The target is an archaeal phosphotyrosine protein phosphatase I domain-containing protein.

Target sequence: MNFPYKSVLVVCSVNVARSCMAEGFLRDCFSKNNLKIDVKSGGIASNARDGCLISIDAQDVMKEIGIELSDTSESIDLKKEEHRKLIKEADLILTLTEKHKEDILKFEEINNKSVFTIKEFAGENGDIEDPSMKGIEGFRLIRDEIKDCLMKGLQNSLGII

Starting minibinder: QITEEEIEEIIEESKGYDSERLKREIKKLEKFLKKNKGNKRGKIQLYIAKEILKEKEEKEEIQ

Predicted structure:
């Protein structure tokens, strides 16, 4: 098995939609394969804030594929010093965009950790777009793109179909 | 802490939801606040969602 990581941190702008869906996919996949790999998420944009709840749209579209996202999970602003521990503890960092990747790489806690966009993890290039303001259909499209990219990256590492 | 800009964002987001979506948002916030009574952002968001729901339901009754 070529997945040498024990902890994954997923990074997007504000930690209420894209990173929550990615976290949900990874946690579900690791659980179904009896892998004890920790998964967390956080936001890195200038408008990231602690304490925001997961988008109901994200919850709805993930539930359609059998994955329940938390009703009480609160967003995390990774720019705050008290949250730097999340970066330190992660073995692998996955970002939704190149901009997120550029921003997280500025933290000294990154040091020599593996950092990829979700597209790069899938062997592709580009960004996963923000589904905000695009309605439930937009959330479904982004959900499917995240799922496809994560499954491709995990298949290369774990041999999972 | 909550800023004036953040409040405006919450208002605009809530106005974009229909009554059934707002009821779901309110139920979720109420559940969250039972365990997180001191969360100021959550309290403000709940207040705004309830006020906007009241306005939408009043307009629907005129119809």
């Amino acid at each position: 098995m070529n997945f040498p990581y024990k902890s994954v941190l997923v990074v997007c702008s504000v930690n209420v939609a894209r990173s929550c869906m990615a976290e949900g996919f990874l946690r579900d996949c690791f659980s179904k394969n009896n892998l004890k790999i920790d998964v967390k998420s956080g936001g890195i944009a200038s408008n990231a804030r602690d304490g925001c709840l997961i988008s109901i749209d994200a919850q709805d579209v993930m539930k359609e594929i059998g994955i329940e996202l938390s009703d009480t999970s609160e967003s995390i602003d990774l720019k705050k010093e008290e949250h730097r521990k999340l970066i330190k503890e992660a073995d692998l960092i996955l970002t939704l965009t190149e901009k997120h990747k550029e921003d997280i790489l500025k933290f000294e806690e990154i040091n020599n950790k593996s950092v990829f966009t979700i597209k790069e993890f899938a062997g592709e290039n580009g960004d996963i777009e923000d589904p905000s303001m695009k309605g439930i259909e937009g959330f479904r499209l982004i959900r499917d793109e995240i799922k496809d990219c994560l499954m491709k990256g995990l298949q290369n590492s774990l041999g999972i179909i | 802490q909550i800023t004036e800009e953040e409040i405006e964002e919450i208002i605009e987001e809530s106005k974009g939801y229909d009554s059934e979506r707002l009821k779901r948002e309110i139920k979720k916030l109420e559940k969250f606040l039972k365990k997180n009574k001191g969360n100021k952002r959550g309290k403000i968001q709940l207040y705004i969602a309830k006020e906007i729901l009241k306005e939408k339901e009043e307009k629907e009754e005129i119809q």

All structures and binding outcomes here come from computed models of the complex, not from measurements.

## Round 1

The binder's Arg21 and Arg24 form salt bridges with target Asp57 and Asp60, respectively. Its Phe32 rests on target Leu53, Thr72 and Glu74, while its Lys23 has no steady partner. Would R21K, K23Q, R24L and F32L together change predicted binding from that of the starting design?

Prediction: Yes, it weakens. No reliable bound arrangement emerges. Losing the Asp60 salt bridge may contribute, but no mutation is isolated.

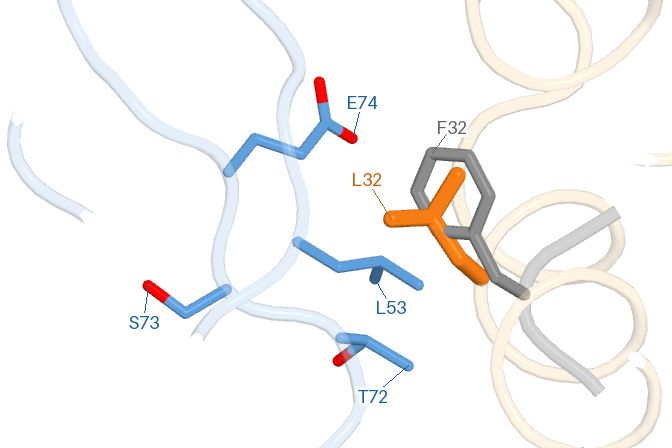
F32L, with the old side chain gray, the new one orange, and target Leu53, Thr72, Ser73 and Glu74 blue. Here and below, any dashes link polar atoms that lie close in one sampled model; the text follows the consensus of the predictions, so the two can differ.

## Round 2

Binder loop residue Asn36 only grazes target Glu74. What is the expected effect of N36Y on binding?

Prediction: Negative. The binder's placement becomes uncertain, perhaps because this loop position accommodates a bulky ring poorly.

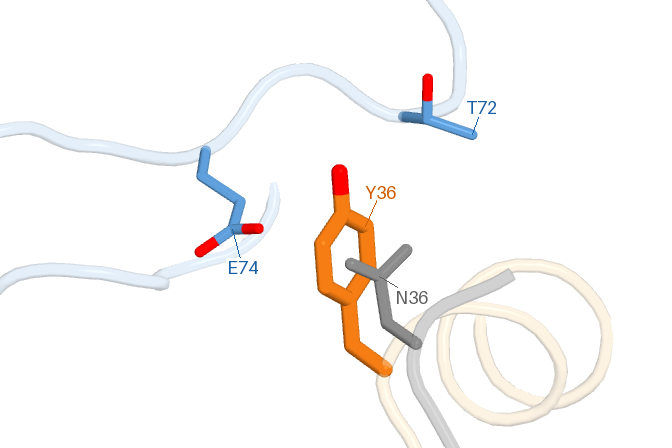
N36Y beside target Thr72 and Glu74.

## Round 3

Binder Lys28 lies against target Leu53 and Ile56 and hydrogen-bonds to Gln59 and the Ile54 backbone. The binder's Arg24 pairs with target Asp60, its Leu29 brushes target Leu53, and its Thr3 makes no lasting contact. Is modelled binding lower or higher after T3I, R24Q, K28F and L29E?

Prediction: Lower. The model cannot place the binder reliably. Removing two positive charges and adding a negative one probably suits this acidic surface badly.

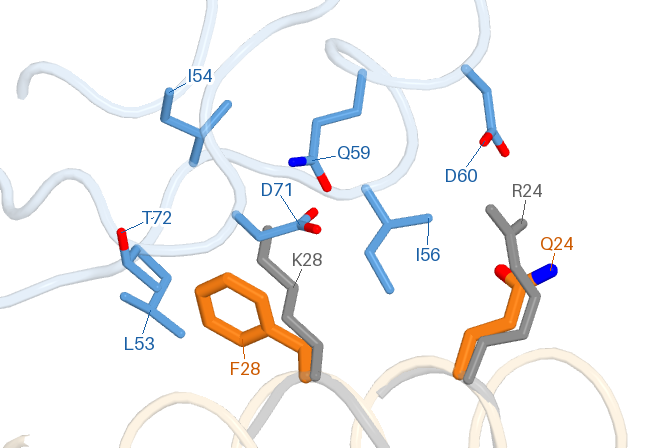
K28F and R24Q overlaid on the earlier pose, near target Leu53, Ile56, Gln59 and Asp60.

## Round 4

Binder Glu6 leans on target Arg49, and binder Arg21 pairs with target Asp57. The binder's Leu29 and Asn39 skim target Leu53 and Glu74, respectively. Good or bad for predicted binding: E6S, R21K, L29K and N39Q?

Prediction: Bad. No dependable complex results. One possible cause among the four is the charge placed beside the target's hydrophobic Leu53.

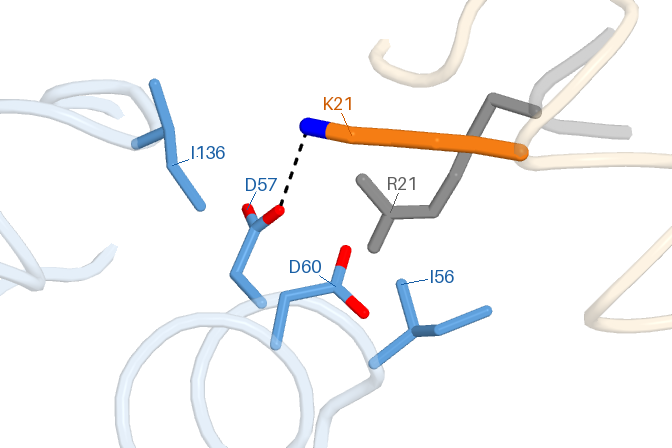
R21K with target Ile56, Asp57, Asp60 and Ile136.

## Round 5

Arg41, in the binder's third helix, just reaches target Cys52. Would R41L be expected to bind any differently from the best design so far?

Prediction: No, essentially no differently. Leucine settles against target Cys52, but the added contact brings no evident benefit. The starting design stays.

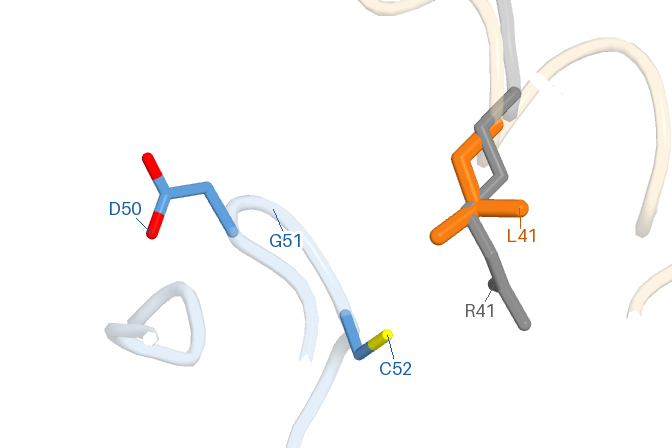
R41L beside target Asp50, Gly51 and Cys52.

## Round 6

Binder Arg21 and Lys31 form salt bridges with target Asp57 and Asp71, while binder Glu25 and Phe32 cover target Ile56 and Leu53. What is the computed effect of R21L, E25A, K31E and F32E on binding?

Prediction: Negative. The binder finds no clear position. Both salt bridges become impossible, and target Asp71 and Glu74 may repel the new glutamates.

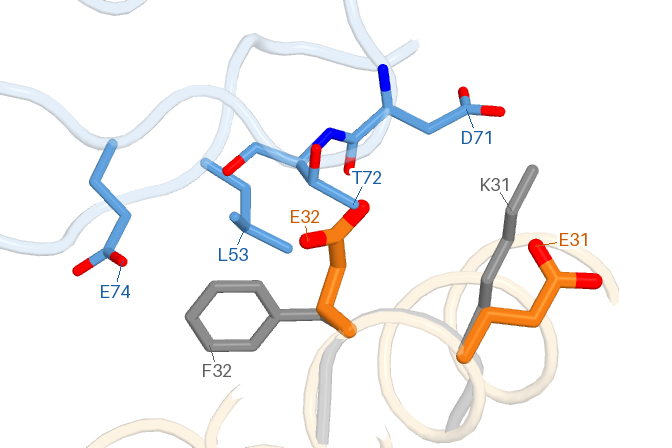
F32E and K31E overlaid on the earlier pose, with target Leu53, Asp71, Thr72 and Glu74.

## Round 7

Leu29, in the binder's second helix, makes only glancing contact with target Leu53. Is predicted binding lower or higher after L29Y?

Prediction: Higher. Tyrosine packs against target Leu53, and binder Arg41 now meets target Gly51. The larger ring probably covers hydrophobic surface that leucine hardly reaches. L29Y is carried forward.

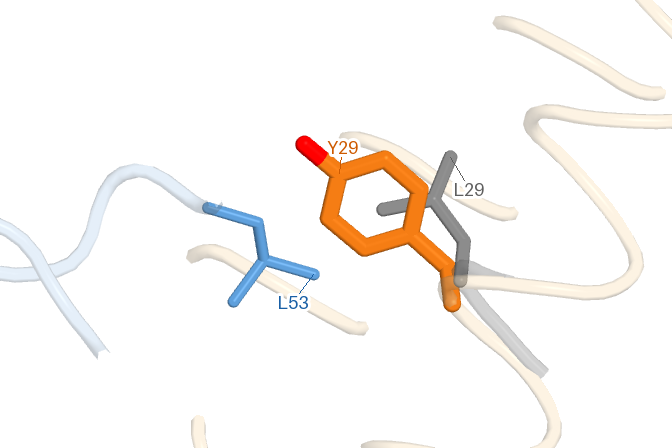
L29Y next to target Leu53.

## Round 8

Lys31, in the same binder helix, forms a salt bridge with target Asp71. Good or bad for modelled binding: K31R?

Prediction: Neither good nor bad. Arginine makes the same bridge, suggesting that either positive side chain serves. Lysine stays.

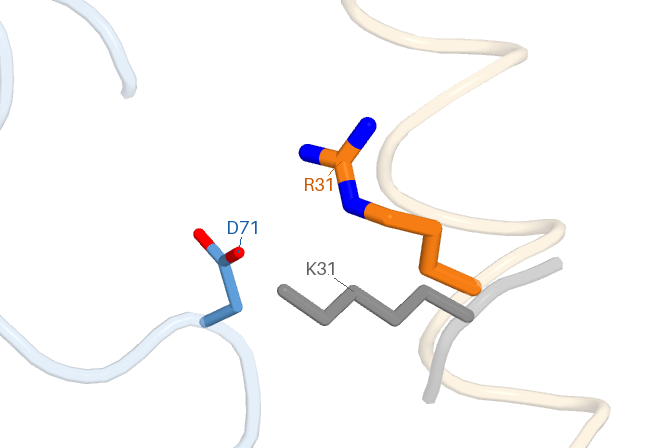
K31R next to target Asp71.

## Round 9

In the best design so far, binder Arg21 lies along target Ile56 and pairs with Asp57. Would R21W alter predicted binding?

Prediction: Yes, it weakens. The bound arrangement is no longer well defined. Tryptophan cannot form the salt bridge, and its rigid bulk may fit poorly where a flexible chain lies.

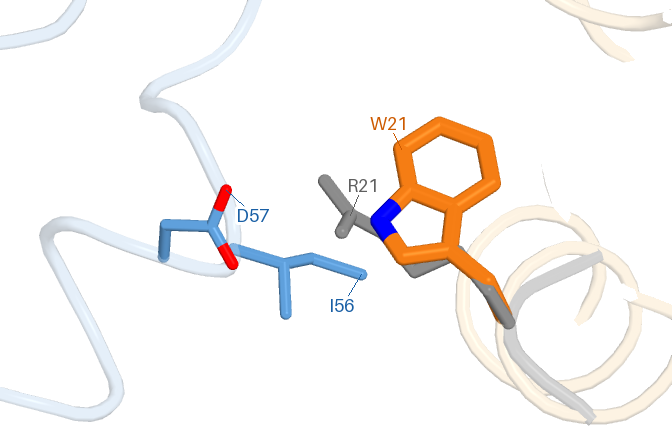
R21W superimposed on the earlier pose, with target Ile56 and Asp57.

## Round 10

One helical turn along, binder Arg24 touches target Ile56 and bridges to Asp60. What effect is R24I expected to have on binding?

Prediction: Strongly negative. No trustworthy placement remains. Isoleucine is hydrophobic but short and uncharged, so this single mutation suggests that reaching Asp60 with a positive charge matters greatly.

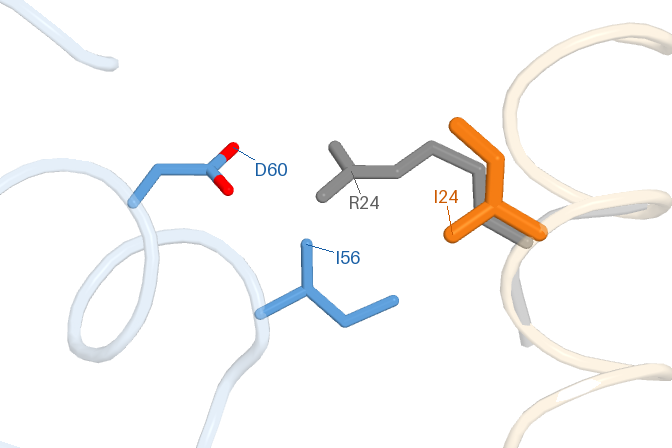
R24I superimposed on the earlier pose, with target Ile56 and Asp60.

## Round 11

Binder loop residue Asn39 now hydrogen-bonds to target Glu74. Is computed binding lower or higher after N39H?

Prediction: Higher. Histidine keeps that bond and also nestles against target Gly51 and Glu74. Its ring likely adds packing without sacrificing polar chemistry. N39H joins L29Y in the best design so far.

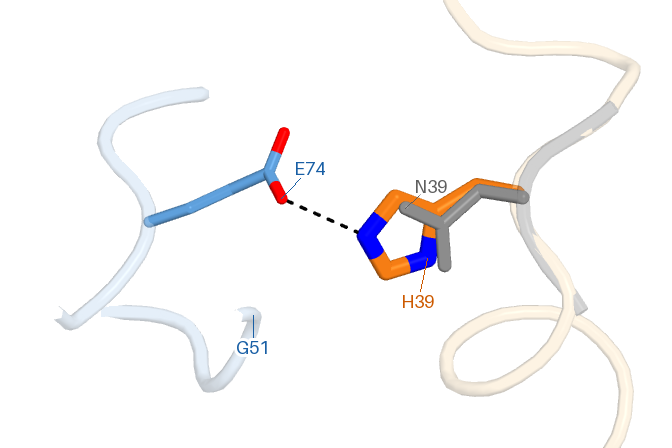
N39H with target Gly51 and Glu74.

## Round 12

Binder Glu5 and Arg24 pair with target Arg49 and Asp60. Binder Lys28 hydrogen-bonds to the target's Ile54 backbone and, like binder Phe32, touches target Leu53. Good or bad for predicted binding: E5A, R24D, K28Y and F32Y?

Prediction: Very bad. The model settles on no convincing complex. An aspartate facing target Asp60 is a plausible cause, though the other mutations may share the blame.

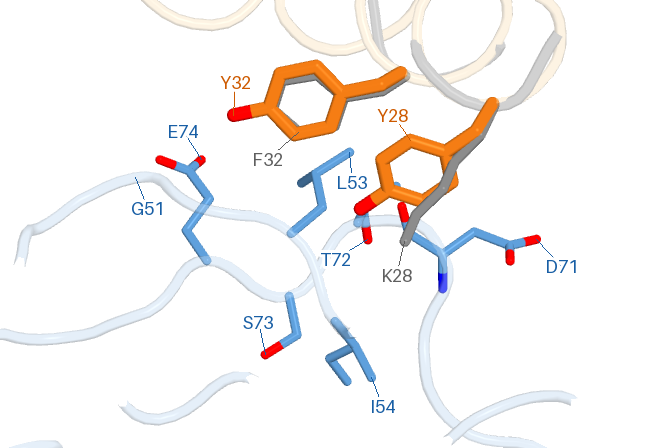
K28Y and F32Y overlaid on the earlier pose, near target Leu53, Ile54, Asp71 and Glu74.

## Round 13

Phe32, in the binder's second helix, sits against target Leu53, Thr72 and Glu74. Would F32Y alone leave the binder binding any differently in the model?

Prediction: Yes, more weakly. Tyrosine keeps the packing and hydrogen-bonds to target Glu74, while binder His39 switches its hydrogen bond from Glu74 to the target's Gly51 backbone. The hydroxyl may therefore compete with an existing interaction.

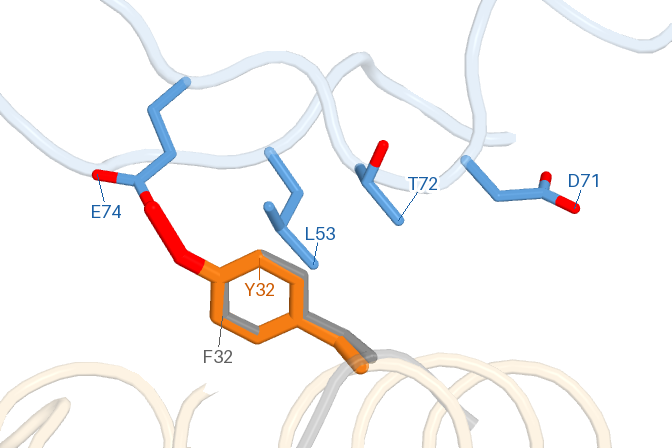
F32Y with target Leu53, Asp71, Thr72 and Glu74.

## Round 14

Binder Asn36 still lies at the fringe of target Glu74. What is the predicted effect of N36H on binding?

Prediction: Negative. Histidine gains a contact with target Thr72, which does not explain the decline. Together with N36Y, this hints that rings suit this loop position poorly.

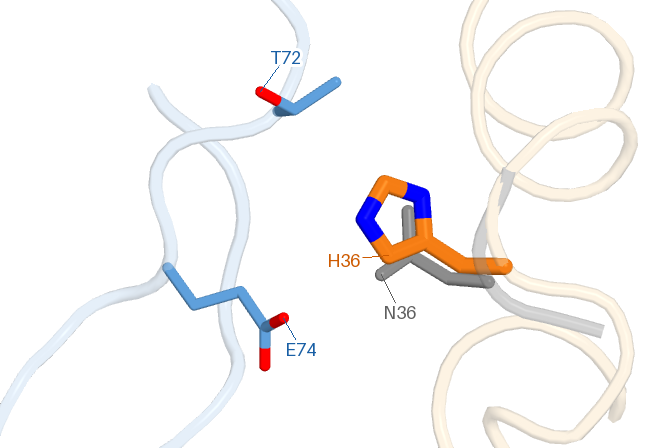
N36H beside target Thr72 and Glu74.

## Round 15

Glu12 and Gly42, in the binder's first and third helices, have no consistent target partners. Binder Arg21 meets target Ile56 and Asp57, and binder Phe32 meets target Leu53, Thr72 and Glu74. Is expected binding lower or higher after E12F, R21K, F32L and G42N?

Prediction: Much higher, and all four are kept. Binder Phe12 packs against target Met133, and binder Asn42 hydrogen-bonds to the target's Gly51 backbone. Binder Lys21 stays on target Ile56 while bridging both Asp57 and Asp60, and binder Leu32 retains target Leu53 and Glu74.

The binder also shifts. Its Gln1 backbone and Glu6 gain hydrogen bonds to target Arg49 and Asn47, respectively, its Glu9 trades target Arg49 for Met133, and its Lys28 leaves target Leu53. New hydrophobic and backbone contacts may explain the gain, but no mutation can be credited alone. R21K and F32L also appear in earlier, poorer combinations, so a group's outcome need not describe each member.

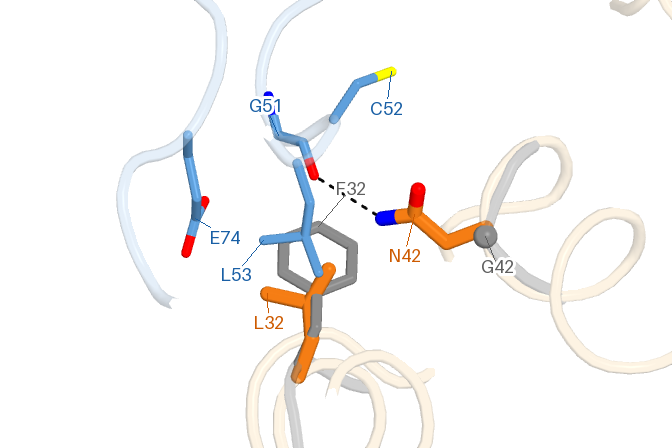
F32L and G42N, with the old binder overlaid on the new pose, near target Gly51, Cys52, Leu53 and Glu74.

## Round 16

Binder Arg24 still holds target Ile56 and Asp60, while binder Lys28 hydrogen-bonds to target Gln59 and touches Asp71. Binder Tyr29 and Leu32 both contact target Leu53. Good or bad for computed binding: R24K, K28N, Y29F and L32R?

Prediction: Very bad. The binder's position becomes unreliable, and none is kept. Shorter side chains at positions 24 and 28 may miss their partners, and arginine may suit the Leu53 patch poorly.

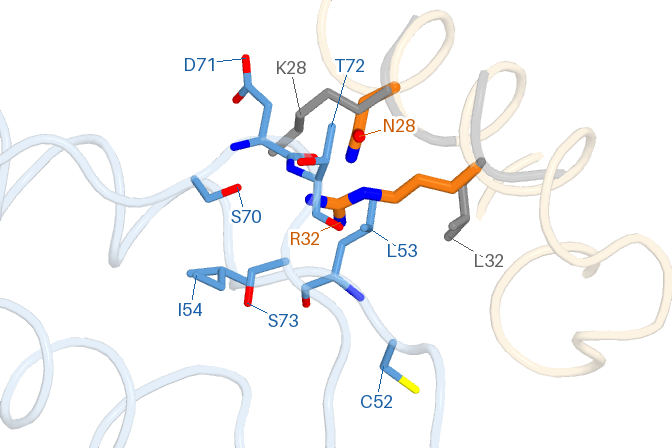
L32R and K28N superimposed on the earlier pose, near target Leu53, Ile54, Asp71 and Thr72.

## What the predictions favor

The best design overall comes from round 15. It carries E12F, R21K, L29Y, F32L, N39H and G42N, has a confidently modelled interface, and is predicted to bind far better than the start.

Final sequence: QITEEEIEEIIFESKGYDSEKLKREIKKYEKLLKKNKGHKRNKIQLYIAKEILKEKEEKEEIQ

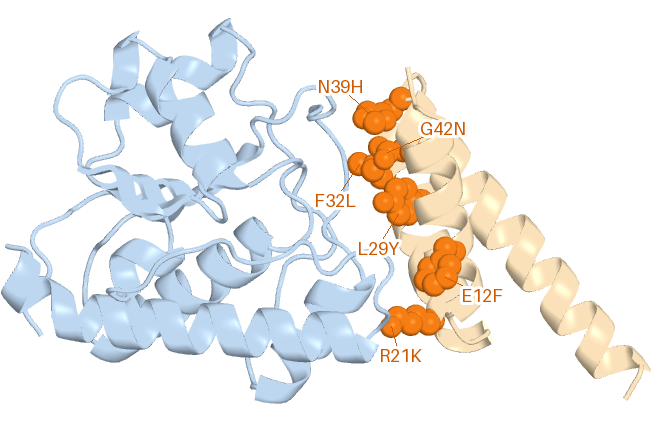
The final complex, with the target pale blue, the binder pale orange, and side chains that differ from the start as orange spheres.

The predictions favor a second helix with long, positive side chains: lysine or arginine at binder position 21 and arginine at 24, lying across target Ile56 to reach Asp57 and Asp60. Binder Lys28, facing target Gln59, also seems worth keeping, though it is only ever mutated alongside others. Around target Leu53, they favor uncharged packing from binder Tyr29 and from leucine or phenylalanine at position 32.

Beyond that helix, binder His39 and Asn42 supply hydrogen bonds to the target's backbone at Asp50 and Gly51, and binder Phe12 covers target Met133. Support for Phe12 and Asn42 comes only from a combined change.

The predictions disfavor removing the positive charge at binder positions 21 or 24, placing tyrosine at 32, and putting rings at 36. Less certainly, they also argue against new acidic residues on the second helix's binding face and charges beside target Leu53.